Target, a NUDIX domain-containing protein from a Deltaproteobacteria bacterium: MMIRPGVSAVILGPEGVLLQHRSDNYLWGLPGGAVEPGESVREALAREVREETGLEVEPLRLVGVYSSPEHHQIITYPDGNVIHYVSSCFECRITGGTIACGPESLACAWFDPERLPPDLMPISSIRIRDTLAREVSAFIR

Starting minibinder, 65 residues: MTIIEKMRELLESQKTSDPREVYVEAYSFYEENNYKLSPEENAEMLKIMAEAAELYKEFLEKEKQ

In silico complex, binder last:
Amino acid sequence: MMIRPGVSAVILGPEGVLLQHRSDNYLWGLPGGAVEPGESVREALAREVREETGLEVEPLRLVGVYSSPEHHQIITYPDGNVIHYVSSCFECRITGGTIACGPESLACAWFDPERLPPDLMPISSIRIRDTLAREVSAFIR
Amino acid sequence: MTIIEKMRELLESQKTSDPREVYVEAYSFYEENNYKLSPEENAEMLKIMAEAAELYKEFLEKEKQ
């Protein structure tokens, strides 16, 4: 089992929060992915959001760090690889671009945070709730 | 009861429930417990989750019609 750093984005706009409908598990989720060698978390965030949504964003704040094995941070891939993510989640605003779903998404859509899809990934639900709690300090999970 | 047996029971006992809720609950249980699995158990769980995902995909496709 390997440990990898990850990032995710809660992108808020007038229409709500931006989610992607994933083609690998058919659930809705937040944009995000692994930090690659040589990247800062800021660079990884920008790259992942651009690749998955077509948007340019800037991080406004760190919502939290998510690492707990029992809270959706251990992913087993079809090839048998097991990765434990330590992920940073950021609240973001759009600075440019036009929504264009990445090749690994079925759709990208805005959702009212009070009417999130029932088939939302559990960790995305937790991160959106944490974002909207507006706590002074970032969550440590 | 093993983690695998609990997952099978969850998926069987909720056949008449909303497929979205069942699948999300199964996915949540899997992610909370997958790190506890032996290699053999992990292989079995991956098969279970692949079948669940395919059934959910079929449900979504039927909803579009």

The site comprises target strand residues, including Tyr26, Leu27, Ile74 and Thr76, loops bearing Asn25, His72, Pro118 and Asp119, and the helical Pro122. Binder helix 2 spans this surface, while helix 3 lies mainly against target Tyr26.

Each mutant is compared with the template, the best design so far. All structures and outcomes reflect a computational prediction of the interface, not a laboratory measurement.

## Mutant 1: T16I/E31Q

Binder loop residue Thr16 has no persistent target contact, while Glu31 in helix 2 packs against target His72 and hydrogen-bonds to it. For T16I/E31Q, predicted affinity falls sharply, and the starting design remains the template.

Gln31 keeps the packing without the hydrogen bond, and binder Tyr27 loses its bond to target Asn25. Ile16 stays off the target but might disturb its loop, so either replacement could be responsible.

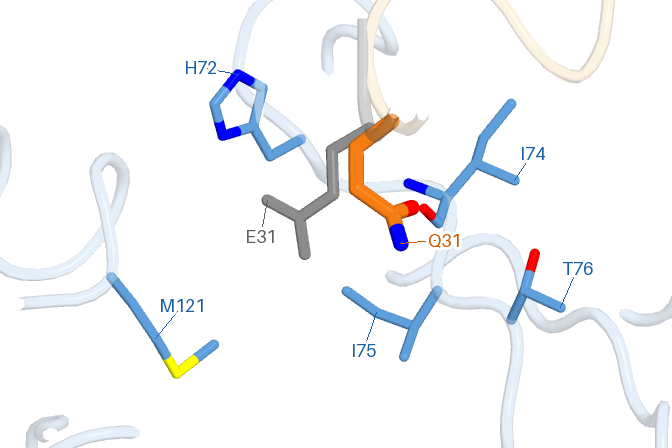
E31Q near target His72, Ile75 and Thr76, with the old side chain gray, the new one orange and target residues blue. Each close-up shows one of several predicted models, with close polar atoms joined by dashes; the text goes by what most predictions agree on, which may be fewer bonds.

## Mutant 2: E31Q/M49H

Binder Glu31, the partner of target His72, is now replaced alongside Met49, a helix 3 residue without steady target contact. E31Q/M49H is modelled as an improved binder and becomes the template.

Here Gln31 packs against target Ile75 and hydrogen-bonds to the Thr76 backbone, and binder Tyr30 also reaches target Thr76. A neutral amide plausibly suits exposed strand backbone. His49 makes no lasting contact, but the contrast with mutant 1 suggests that the accompanying replacement matters.

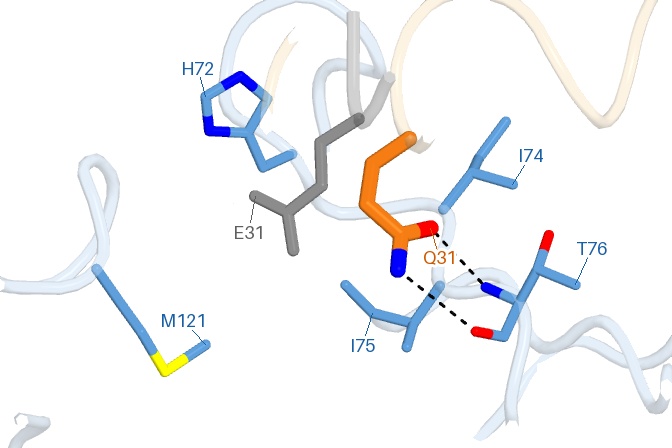
E31Q beside target His72, Ile74, Ile75 and Thr76.

## Mutant 3: Y35W/Y56N

Binder Tyr35 in helix 2 touches target Met1 and Ile74. Tyr56 in helix 3 lies against target Tyr26 and Asp119, hydrogen-bonding to the latter. The computed affinity of Y35W/Y56N trails far behind that of the template, which is kept.

Trp35 adds target Pro69, but Asn56 only grazes target Tyr26 and misses Asp119. Losing the Tyr56 ring and hydroxyl is the likelier cause.

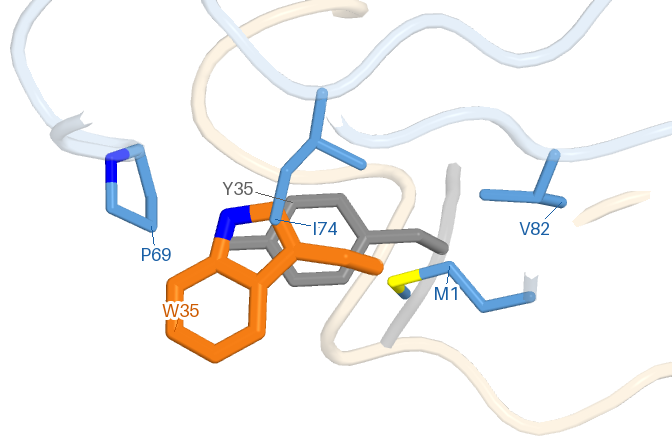
Y35W among target Met1, Pro69, Ile74 and Val82.

## Mutant 4: Q14L/Y30F/A53V

Binder Gln14 in helix 1 lies outside the interface, Tyr30 in helix 2 meets target Thr76, and Ala53 in helix 3 meets target Tyr26. Q14L/Y30F/A53V is predicted to enhance affinity and becomes the template.

Phe30 and Val53 keep the same partners, and Leu14 gains none. Valine may cover the target's aromatic ring more fully, and position 30 apparently needs no hydroxyl, but the individual contributions are unresolved.

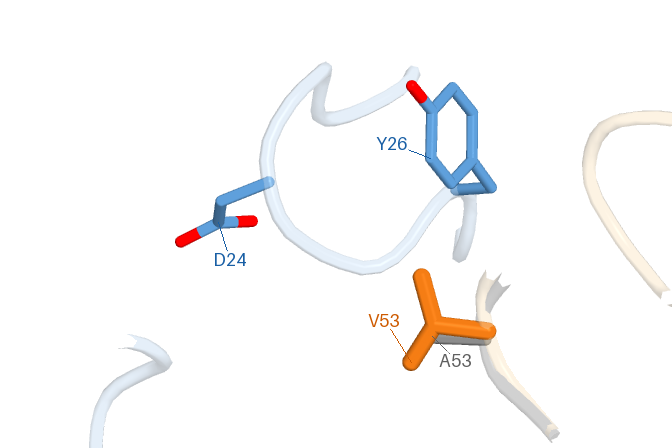
A53V next to target Asp24 and Tyr26.

## Mutant 5: Y23Q/Y27W

In binder helix 2, Tyr23 hydrogen-bonds to the backbone of target Asn25 and touches Leu27, while Tyr27 covers target Leu27, Met121 and Pro122. In predicted binding, Y23Q/Y27W roughly ties with the template and is not adopted.

Gln23 loses the hydrogen bond, whereas Trp27 extends to target Asn25, His72 and Ile75. The broader ring may offset that loss.

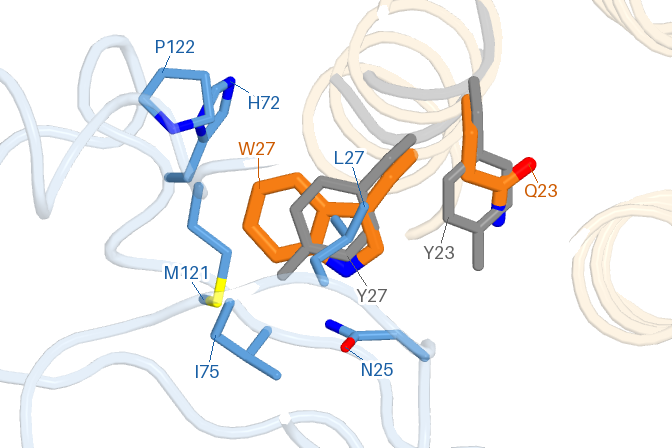
Y23Q/Y27W with target Asn25, Leu27, His72, Ile75, Met121 and Pro122.

## Mutant 6: V53M/Y56R

Binder Val53 and Tyr56 both contact target Tyr26, and Tyr56 also bonds to target Asp119. For V53M/Y56R, expected affinity falls, so the template stands.

Met53 adds target Pro78, while Arg56 forms a salt bridge with target Asp119 and a hydrogen bond to the Tyr26 backbone. These gains do not explain the decline, though ordering two flexible side chains may be costly.

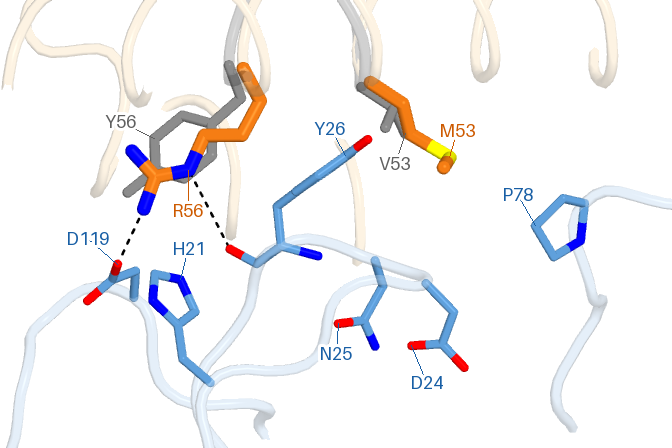
V53M/Y56R near target Tyr26, Pro78 and Asp119.

## Mutant 7: R20Q/Y23R/Y27R

Binder Arg20 in helix 2 rests on target Pro118 and Asp119, while Tyr23 and Tyr27 cover the patch around target Leu27. R20Q/Y23R/Y27R is modelled as a severely compromised binder and is discarded.

The mutant cannot be placed reliably on the target, so its contacts are unknown. Two arginines are probably poor substitutes for aromatic rings on this largely nonpolar patch.

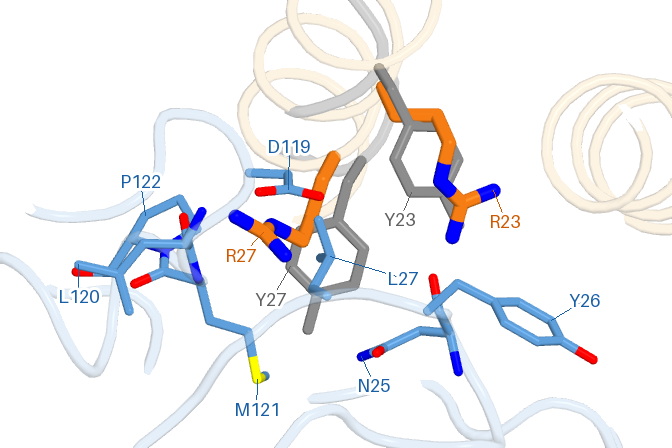
Y23R/Y27R, superimposed on the template's pose, near target Asn25, Leu27, Met121 and Pro122.

## Mutant 8: R20D/Y35A

Binder Arg20 contacts target Pro118 and Asp119, and binder Tyr35 contacts target Ile74. The predicted affinity of R20D/Y35A lies far below that of the template, which is retained.

Asp20 touches only target Pro118, and Ala35 drops out of the interface. An acid near target Asp119 and the missing ring may both contribute.

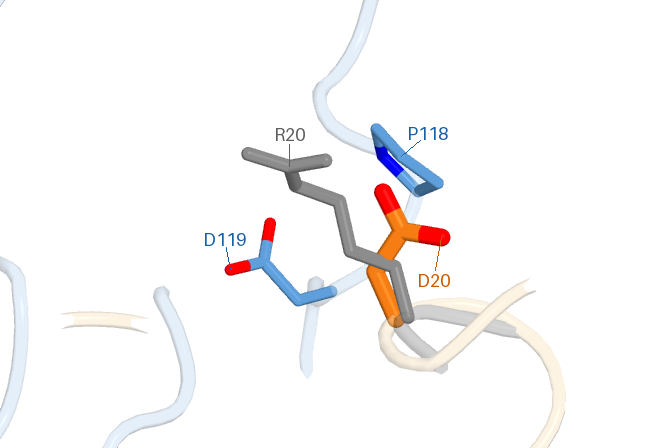
R20D beside target Pro118 and Asp119.

## Mutant 9: N34Q/Y35H

In binder helix 2, Asn34 hydrogen-bonds to target Thr76, and Tyr35 leans on target Ile74. N34Q/Y35H is predicted to reduce affinity and is not carried forward.

Gln34 touches target Thr76 without bonding, His35 has no stable partner, and binder Gln31 loses its packing. The original pair probably fits this strand better in reach and hydrophobicity.

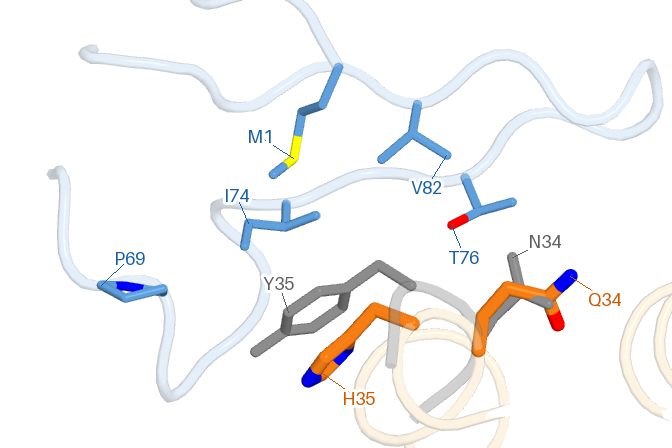
N34Q/Y35H near target Pro69, Ile74 and Thr76.

## Mutant 10: R20E/L60P

Binder Arg20 adjoins target Pro118 and Asp119, while Leu60 in helix 3 touches target Tyr26. Against R20E/L60P, the template holds a large advantage in computed binding and stays.

Glu20 places negative charge near target Asp119, Pro60 loses target Tyr26, and binder Tyr56 no longer packs against target Asp119. Charge repulsion and helix distortion by proline are both plausible causes.

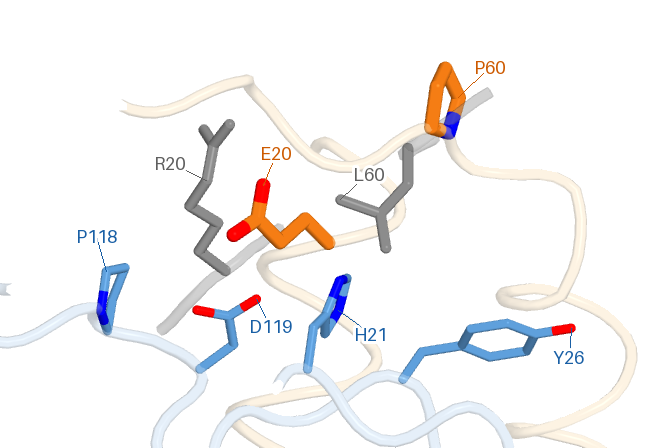
R20E/L60P with target His21, Tyr26, Pro118 and Asp119.

## Mutant 11: V24W/K57L

Binder Val24 in helix 2 sits against target Asp119 and Pro122, and Lys57 in helix 3 against target Tyr26. For V24W/K57L, predicted affinity falls steeply, leaving the template unchanged.

Trp24 trades contact with target Asp119 for a hydrogen bond to the Leu120 backbone, and Leu57 keeps its partner. The contacts hardly explain so large a drop, but tryptophan may be too bulky, or the lysine charge may matter.

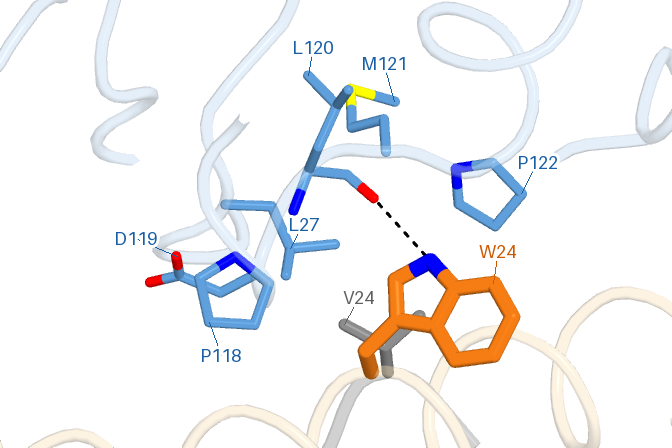
V24W among target Asp119, Leu120, Met121 and Pro122.

## Mutant 12: Q31Y/E32D/V53W

Binder Gln31 packs along target Ile75 and Thr76 and bonds to the latter's backbone. Neighboring Glu32 brushes target His72, and binder Val53 meets target Tyr26. Q31Y/E32D/V53W is modelled as a much weaker binder and is set aside.

Tyr31 shifts to target His72 and Ile75, Asp32 bonds to target His72, and Trp53 bonds to the target Asp24 backbone. Losing the Gln31 hydrogen bond and accommodating two large rings may outweigh these additions.

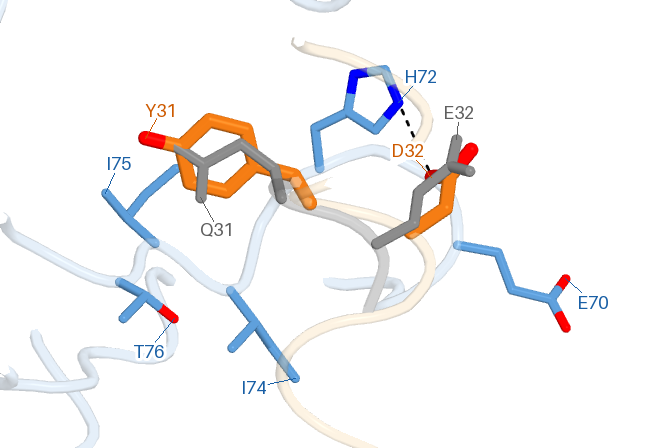
Q31Y/E32D near target His72, Ile75 and Thr76.

## Mutant 13: Y23F/Y56L

Binder Tyr23 and Tyr56 hydrogen-bond to the target's Asn25 backbone and Asp119, respectively. The expected affinity of Y23F/Y56L trails that of the template, which is kept.

Phe23 still contacts target Leu27, and Leu56 target Tyr26, but both bonds disappear. Nonpolar packing alone seems insufficient at one or both positions.

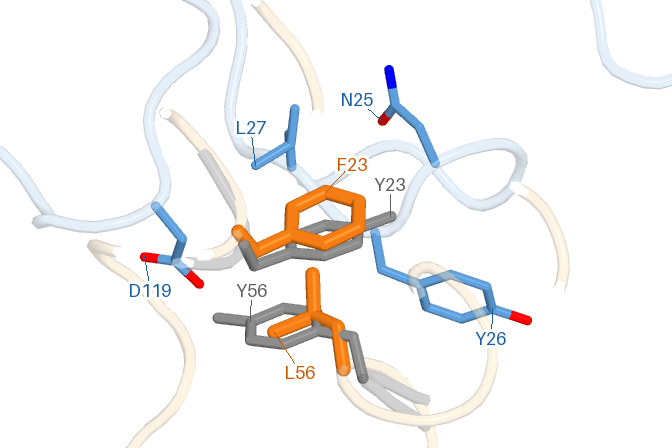
Y23F/Y56L with target Asn25, Tyr26, Leu27 and Asp119.

## Mutant 14: R8K/F30S/E58K

Binder Phe30 rests on target Thr76, whereas Arg8 in helix 1 and Glu58 in helix 3 lack steady target contacts. R8K/F30S/E58K is predicted to reduce affinity, and the template remains.

None of the new residues engages the target. Loss of the Phe30 ring is the simplest explanation, although the other replacements could act indirectly.

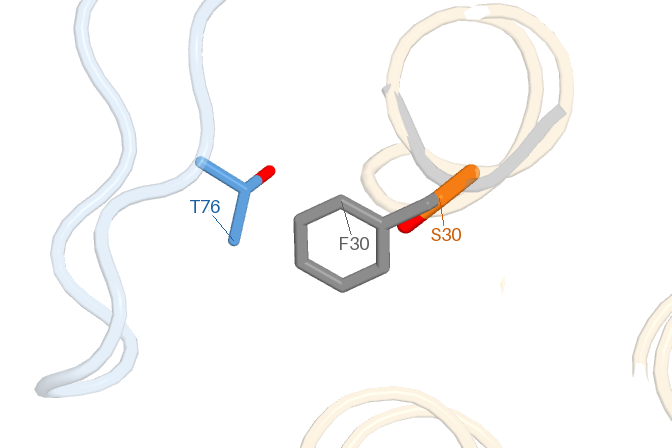
F30S beside target Thr76.

## Mutant 15: R20Q/L60M

Binder Arg20 touches target Pro118 and Asp119, and binder Leu60 touches target Tyr26. Between R20Q/L60M and the template, predicted binding favors the template, which stays.

Met60 adds target His21, but Gln20 loses target Asp119. Together with mutants 8 and 10, this suggests a preference for positive charge at position 20, although Arg20 is never replaced alone.

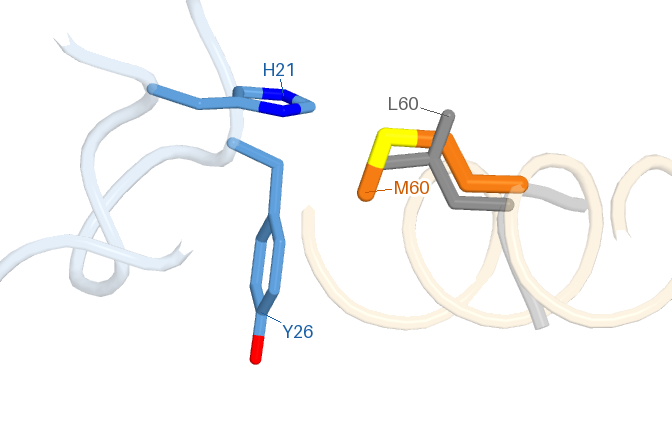
L60M near target His21 and Tyr26.

## Mutant 16: E21D/E32M/L60P

In binder helix 2, Glu21 and Glu32 skim target Pro118 and His72, respectively, while binder Leu60 contacts target Tyr26. For E21D/E32M/L60P, computed affinity falls greatly, and the template is retained.

Asp21 remains marginal, and Met32 spreads over target Pro69, Glu70 and His72. Pro60 disengages, and binder Arg20 loses target Asp119. As in mutant 10, proline may disrupt helix 3.

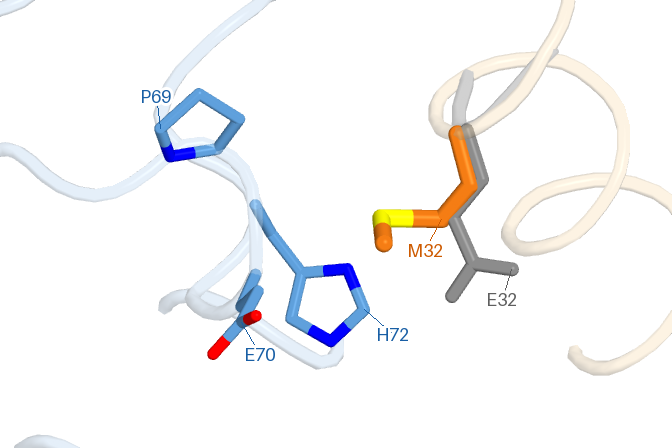
E32M with target Pro69, Glu70 and His72.

## Final design

The best design is mutant 4, which carries Q14L/Y30F/E31Q/M49H/A53V. It is predicted to bind far better than the starting design, with a confidently modelled interface.

Final sequence: MTIIEKMRELLESLKTSDPREVYVEAYSFFQENNYKLSPEENAEMLKIHAEAVELYKEFLEKEKQ

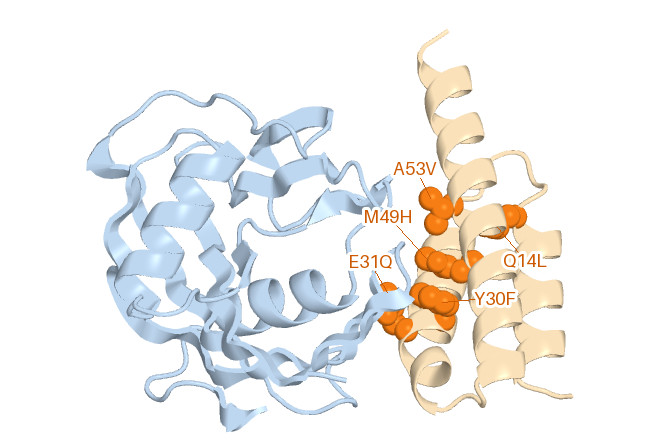
The final complex, with the target pale blue, the binder pale orange and side chains that differ from the start as orange spheres.

## What the target favors

Because every mutant combines replacements, preferences at single positions are inferences. In binder helix 2, the predictions favor arginine at 20 beside target Asp119, a compact valine at 24, and aromatic rings at 23 and 27 over target Leu27, Met121 and Pro122, although Gln23 paired with Trp27 does about as well. Along target Ile74 to Thr76, they favor rings at binder positions 30 and 35 and the hydrogen-bonding amides Gln31 and Asn34.

In helix 3, they favor Val53, Tyr56, Lys57 and Leu60 gathered around target Tyr26, with Tyr56 also bonding to target Asp119. They disfavor acids at binder position 20, arginines over the nonpolar patch, proline in helix 3, small replacements for interface aromatics, and large rings at 24, 31 or 53, even where these add contacts.